# Mutating a nanobody against the IS66 accessory protein TnpB

The target, the IS66 family insertion sequence element accessory protein TnpB from an uncultured Sutterella species: MKFPSGNRRITLVVSPVDLRSGYRSLSAIARAALDIDVESGKEIVVFISRRRTCCKVIWCDERGSATLIRGLHVGRFESFLARAEGPSTKHFTAADLEKFLDGDPIYVKRSGLLS

The starting binder, a 118-residue nanobody: QVQLVESGGGLVQPGGSLRLSCAASGFTLSNYVMNWYRQVPGQGLEWVTSIRTRGRTRYADSVKGRFTVSRDNPKSTVSLQMNSLKPEDTGVYYCMALSVVNLGDVHWGQGTQVTVSS

Structure prediction before any mutation:
């Protein structure tokens, strides 16, 4: 799925979040837990549900806030290892985000050790 | 049953001080990062300060050196001491609790009005 990321830094929050939260709460979580200021307009933050069947992408521009809600018909969003203390994050490129939003793996392991 | 109730807001002259309190009930405060946000008329929600579970604090640049956040886990309260208040500090101040165990476990208070005016 193509996404208008621009020059924004893209961060996935690895720890699942209850996605009934709207932009206000998700933006506050980004600030309080990750020291990410979505209101700066320079950040994109991705949250995933516990079952990894839904994600929300939040960002801001000079005109207002935006939230993309993405659900998969089949499969689940890729999971990553979380740290034991506090929320874990992973940096995405724009291409990584577009693959992630389709439910595709971000990278293919060349060894085939885990896949 | 989970509640956050802010108090201590009011009208104060520039250069004055206020102490806000946030009383928590229905959950264990020690498992939460506690936060203060403010809503200024005509502007978005602004982060003011955070205090982590073990007491480390962070402040917005606009309030650093003037505001002090503290927590009293046994009393289930968080306080915000606001000194050298300016007219631009006027707004509705919200307490917010963020679980360190379950990131989606977020609680907001109803807010308390702070007005800095002569």
């Amino acid at each position: 799925m193509k996404f208008p990321s621009g020059n924004r830094r893209i961060t996935l929050v690895v720890s699942p979040v209850d996605l009934r939260s709207g932009y206000r709460s998700l933006s506050a979580i980004a600030r309080a837990a990750l020291d990410i200021d979505v209101e700066s307009g320079k950040e994109i933050v991705v949250f995933i549900s516990r079952r990894r069947t839904c994600c929300k992408v939040i960002w801001c521009d000079e005109r207002g806030s935006a939230t993309l809600i993405r659900g998969l018909h089949v499969g689940r969003f890729e999971s990553f290892l979380a740290r034991a203390e506090g929320p874990s994050t992973k940096h995405f490129t724009a291409a990584d985000l577009e693959k992630f939003l389709d439910g595709d793996p971000i990278y293919v392991k060349r060894s085939g050790l885990l896949s | 049953q989970v509640q956050l109730v802010e108090s201590g807001g009011g009208l104060v002259q520039p250069g004055g001080s206020l102490r806000l309190s946030c009383a928590a009930s229905g959950f264990t405060l020690s498992n939460y990062v506690m936060n203060w946000y403010r809503q200024v008329p005509g502007q978005g929600l602004e982060w003011v300060t955070s205090i982590r579970t073990r007491g480390r604090t962070r402040y917005a640049d606009s309030v650093k050196g003037r505001f002090t956040v503290s927590r009293d886990n046994p009393k289930s309260t968080v306080s915000l001491q606001m000194n050298s208040l300016k007219p631009e500090d006027t707004g509705v101040y919200y307490c917010m609790a963020l679980s360190v165990v379950n990131l989606g476990d977020v609680h907001w208070g109803q807010g308390t009005q702070v007005t800095v005016s002569s």

The site centres on a helical stretch of the target, Arg24 to Ala33, with loops on either side. The nanobody lays framework residues Tyr37, Leu45, Trp47 and Trp108 along this helix, while CDR3 covers target Val17, Ile29, Ala32 and Ala33, and CDR2 reaches target Asp35. Numbering is sequential along each chain and follows no antibody scheme.

Every structure here, and every gain, loss or lack of change, is a computational estimate, not a measurement. Each step mutates the template, meaning the best design so far.

## Step 1: histidine in place of Arg58

Arg58, in CDR2, forms a salt bridge with target Asp35 and a hydrogen bond to the backbone of target Arg31. With histidine, computed binding goes down sharply, and the template stays. The variant has no reliable placement on the target. Histidine is shorter and mostly uncharged, so it probably cannot sustain the salt bridge.

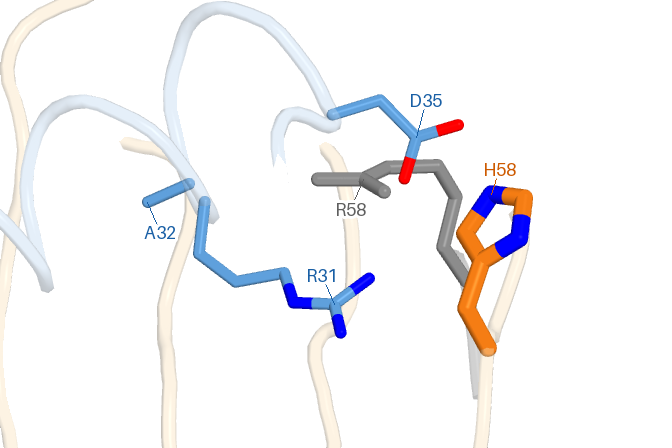
Histidine (orange, new) in place of Arg58 (gray, old), with target Arg31, Ala32 and Asp35 (blue). Each close-up shows one of several predicted models, with close polar atoms joined by dashes; the discussion ignores those that don't recur across predictions.

## Step 2: lysine in place of Arg58

The same arginine, partner to target Asp35 and Arg31, now becomes lysine. Predicted binding is about the same, so arginine stays. Lysine keeps the salt bridge without the backbone hydrogen bond, suggesting that a positive charge on a long side chain is what counts.

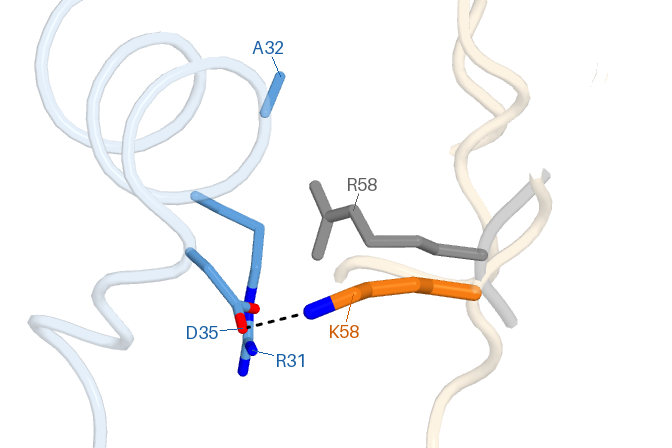
Lysine in place of Arg58, with target Arg31, Ala32 and Asp35.

## Step 3: aspartate in place of Asn31

The nanobody's Asn31, in CDR1, makes no lasting contact with the target. Aspartate leaves computed binding essentially unchanged and is not kept. It makes no lasting contact either, so its charge presumably goes unfelt.

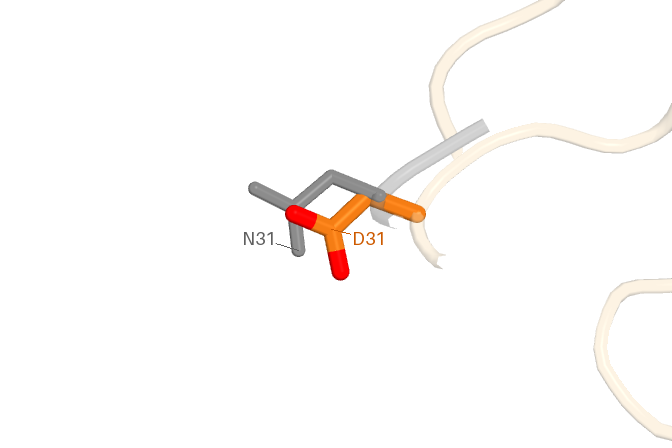
Aspartate in place of Asn31, with no target residue near enough to draw.

## Step 4: aspartate in place of Leu103

Leu103, in CDR3, rests against target Val17 and Ile29. The aspartate variant is a far poorer predicted binder and is dropped. Its position on the target is uncertain, but a carboxylate would likely give up water here with nothing in return from those nonpolar side chains.

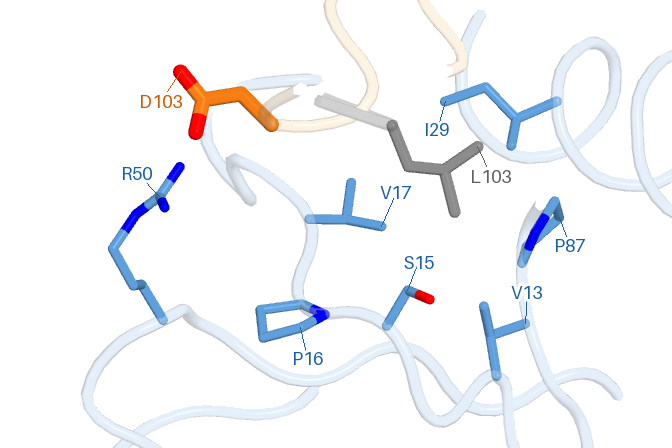
Aspartate in place of Leu103, overlaid on the template's pose, with target residues including Val17, Ile29 and Pro87.

## Step 5: tyrosine in place of Arg58

Tyrosine now replaces the arginine that pairs with target Asp35. The modelled interaction gets much weaker, and the template stands. No dependable pose emerges. As with histidine, a ring seems no substitute for a flexible cation.

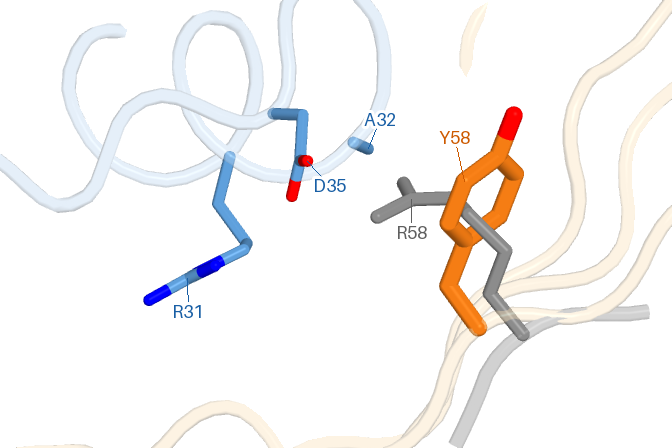
Tyrosine in place of Arg58, with target Arg31, Ala32 and Asp35.

## Step 6: tyrosine, valine, histidine and leucine in place of Asn35, Leu98, Leu103 and Gly104

Asn35 grazes target Ala32, Leu98 lies against Ala32 and Ala33, Leu103 covers Val17 and Ile29, and Gly104 skims Pro16 to Asp18. Together the mutations are predicted to impair binding severely, and none is kept. The complex cannot be placed with confidence. Altering two contacting leucines while enlarging two small residues may spoil the fit, though no one mutation can be blamed.

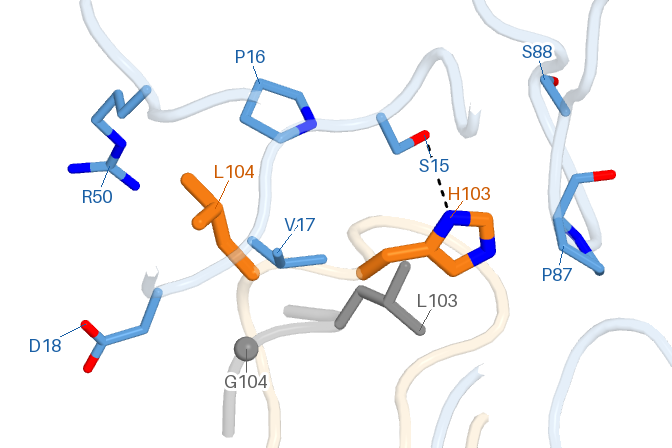
Histidine and leucine in place of Leu103 and Gly104, with target residues including Pro16, Val17 and Asp18.

## Step 7: tyrosine in place of Val106

Val106, in CDR3, touches only target Ile29. With tyrosine, computed binding goes up, and this becomes the template. The ring keeps Ile29 and extends to Ser25 and Ser21, hydrogen bonding to the latter, although the nanobody's Met96 loses its packing against target Ala28. The larger side chain probably covers surface that valine cannot reach.

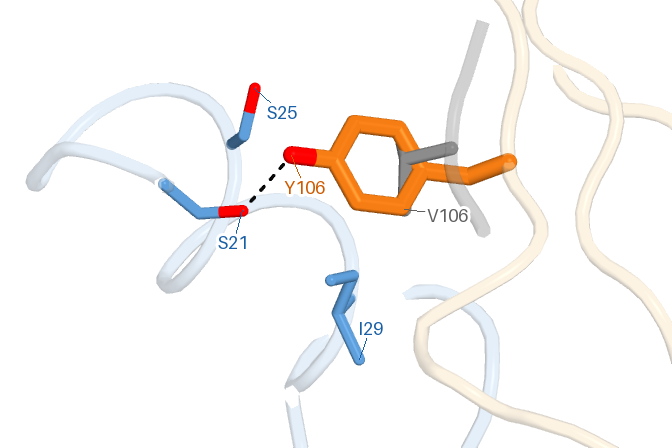
Tyrosine in place of Val106, with target Ser21, Ser25 and Ile29.

## Step 8: leucine in place of Val100

Val100, also in CDR3, has no persistent partner on the target. Leucine is predicted to improve binding and is carried forward. It settles against target Ala33 and Pro87, so its extra length apparently brings a nonpolar patch within range.

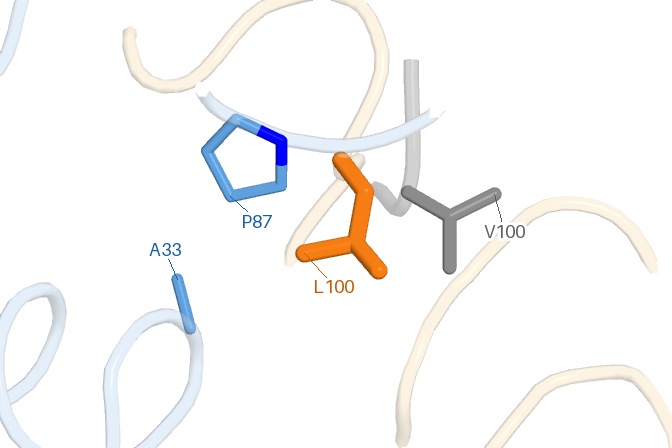
Leucine in place of Val100, with target Ala33 and Pro87.

## Step 9: aspartate in place of Asn102

Asn102 is another CDR3 residue without a regular contact. The modelled interaction holds level with aspartate, and asparagine stays. Although target Arg50 is in the neighbourhood, no stable salt bridge forms.

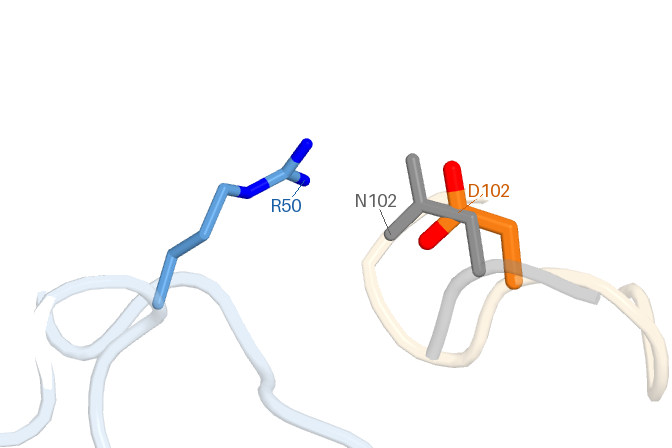
Aspartate in place of Asn102, with target Arg50.

## Step 10: lysine, asparagine, arginine and asparagine in place of Arg58, Ser99, Val101 and Gly104

Arg58 here engages target Asp35 and the backbone of Arg31 and Ala32. Ser99 and Val101 have no steady partners, and Gly104 only brushes target Val17 and Asp18. Predicted binding is stronger, and all four mutations enter the template.

Lys58 retains the salt bridge, and Asn99 remains unengaged. Arg101 gains a salt bridge to target Glu85, while Asn104 nestles against Val17 and Asp18 and hydrogen bonds to the Asp18 backbone. Since lysine alone was neutral earlier, these new contacts are the likeliest source of the gain, but their shares cannot be separated.

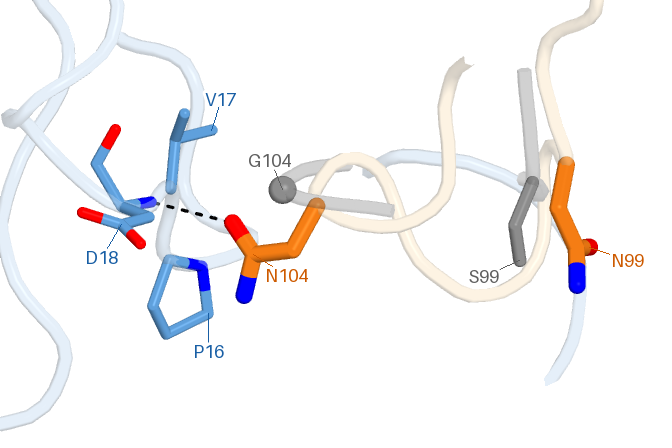
Asparagines in place of Gly104 and Ser99, with target Pro16, Val17 and Asp18.

## Step 11: aspartate, glycine, valine and tyrosine in place of Asn31, Arg52, Leu100 and Arg101

Asn31 is clear of the target, Arg52 grazes target Ala32 and Ala33, Leu100 contacts Ala33, and Arg101 pairs with Glu85. Computed binding goes down, so the template is retained. Asp31, Gly52 and Tyr101 make no lasting contact, and Val100 merely skims target Gly86 and Pro87. Losing the salt bridge and the leucine's reach plausibly outweighs a contact gained between framework Leu45 and target Arg24.

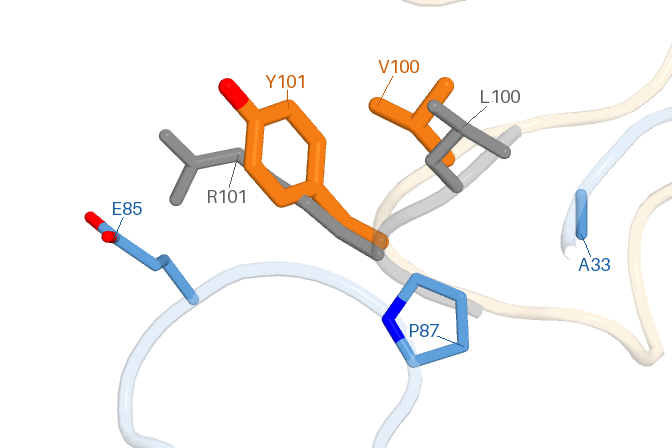
Valine and tyrosine in place of Leu100 and Arg101, with target Ala33, Glu85 and Pro87.

## Step 12: phenylalanine in place of Tyr106

Tyr106 hydrogen bonds to target Ser21 and lies across Ser25 and Ile29. Phenylalanine makes no real difference to predicted binding, and tyrosine stays. The ring still covers Ser25 and Ile29 without the hydrogen bond, implying that it contributes more than the hydroxyl does.

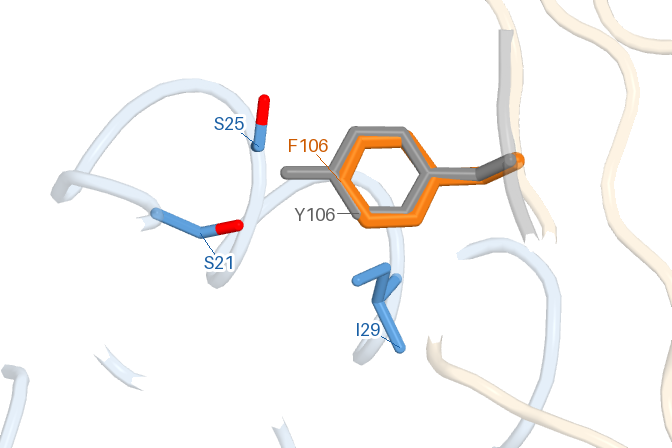
Phenylalanine in place of Tyr106, with target Ser21, Ser25 and Ile29.

## Step 13: leucine, glutamine, aspartate and histidine in place of Met96, Leu98, Leu100 and Arg101

Met96 lightly touches target Ala28 and Ile29, Leu98 spans Ile29, Ala32 and Ala33, Leu100 meets Ala33, and Arg101 bridges to Glu85. The result is a poorer predicted binder and is set aside. Leu96 still grazes Ala28 and Gln98 keeps all three neighbours, but Asp100 leaves Ala33 and His101 forms no salt bridge. Framework Tyr37 also loses its hydrogen bond to the target's Ala28 backbone. Polar groups on a nonpolar patch and the missing charge may both contribute.

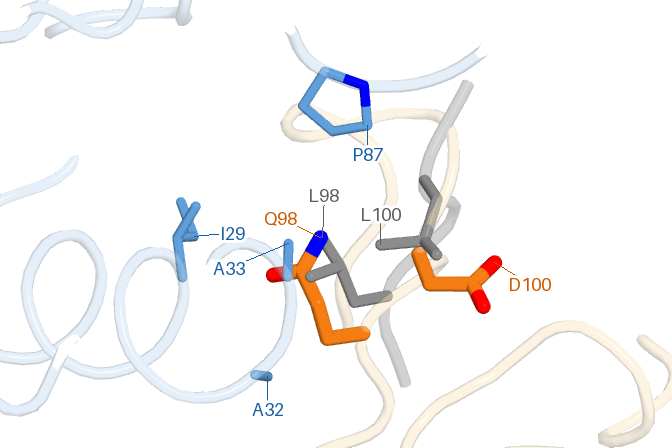
Glutamine and aspartate in place of Leu98 and Leu100, with target Ile29, Ala32, Ala33 and Pro87.

## Step 14: tyrosine, phenylalanine, methionine and isoleucine in place of Leu98, Arg101, Leu103 and Asn104

Leu98 sits on target Ile29, Ala32 and Ala33, and Leu103 on Val17, Ile29 and Pro87. Arg101 pairs with Glu85, and Asn104 bonds to the Asp18 backbone. Predicted binding is much weaker, and the set is discarded.

Tyr98 gains a hydrogen bond to the Ala32 backbone but leaves Ile29, Met103 leaves Val17, and the unchanged Leu100 comes off Ala33. Phe101 and Ile104 forfeit the salt bridge and hydrogen bond. Added hydrophobic bulk apparently cannot replace these specific contacts.

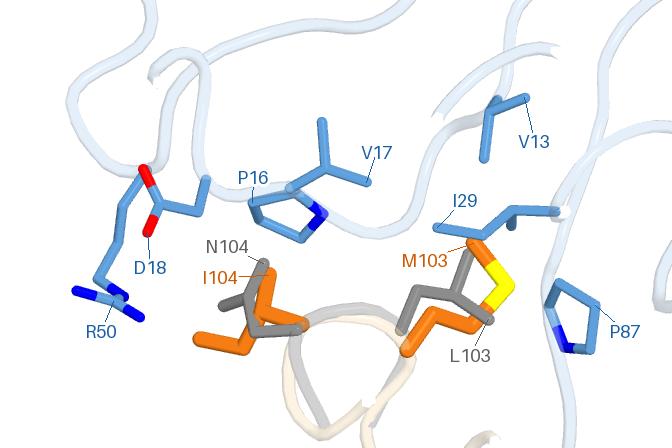
Methionine and isoleucine in place of Leu103 and Asn104, with target residues including Val17, Asp18, Ile29 and Pro87.

## Step 15: serine, histidine, aspartate and arginine in place of Thr57, Lys58, Asn104 and Tyr106

Thr57 has no steady contact, Lys58 pairs with target Asp35, Asn104 engages Val17 and Asp18, and Tyr106 reaches Ser21, Ser25 and Ile29. This combination is predicted to impair binding greatly, leaving the template as it is.

Ser57 stays unengaged, and Asp104 actually adds a salt bridge to target Arg50. However, His58 touches Asp35 without a salt bridge, Arg106 gives up Ser25, and framework Trp108 loses its hold on Ser25 and Ala28. Histidine at 58 is a strong suspect given step 1, though it may not act alone.

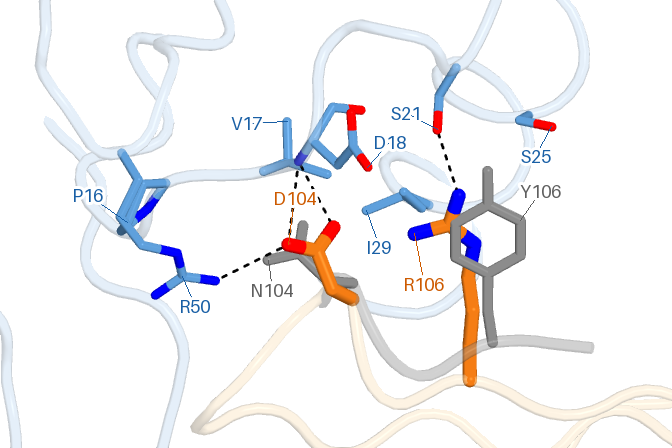
Aspartate and arginine in place of Asn104 and Tyr106, with target residues including Asp18, Ser21, Ser25, Ile29 and Arg50.

## Step 16: valine in place of Tyr106

Valine returns to the position where tyrosine contacts target Ser21, Ser25 and Ile29. The modelled interaction gets weaker, so tyrosine stays. Valine reaches only Ile29, and Trp108 loses its hydrogen bond to Ser25. The ring may therefore support that neighbouring contact as well as making its own.

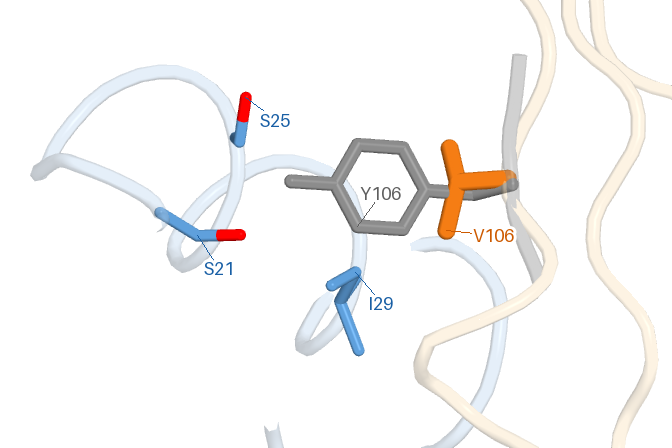
Valine in place of Tyr106, with target Ser21, Ser25 and Ile29.

## The resulting design

The best design is the template from step 10, carrying Lys58, Asn99, Leu100, Arg101, Asn104 and Tyr106. It is a far better predicted binder than the starting nanobody, and its interface is modelled with confidence.

Its sequence: QVQLVESGGGLVQPGGSLRLSCAASGFTLSNYVMNWYRQVPGQGLEWVTSIRTRGRTKYADSVKGRFTVSRDNPKSTVSLQMNSLKPEDTGVYYCMALNLRNLNDYHWGQGTQVTVSS

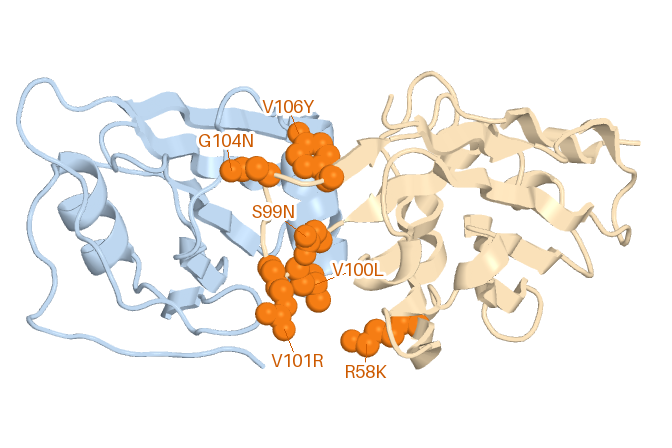
The final complex, with the target pale blue, the nanobody pale orange and the mutated side chains as orange spheres.

## What this target wants

The predictions favor nonpolar cover over the target's helix and adjoining loops: leucines at binder positions 98, 100 and 103 against target Val17, Ile29, Ala32, Ala33 and Pro87, and an aromatic ring at 106 over Ser25 and Ile29, with the hydroxyl optional. Framework Tyr37, Trp47, Tyr94 and Trp108 complete the contact with the helix, though they were never varied.

Around this core, the predictions favor arginine or lysine at 58 for target Asp35. Arginine at 101 for Glu85 and asparagine at 104 for the Asp18 backbone also look useful, although these two, like Leu98, were only ever changed in combinations.

They argue against histidine or tyrosine at 58, aspartate at 103, and the shorter valine at 100 or 106. Adding a negative charge at 31 or 102, where the side chain makes no lasting contact, brings no predicted benefit.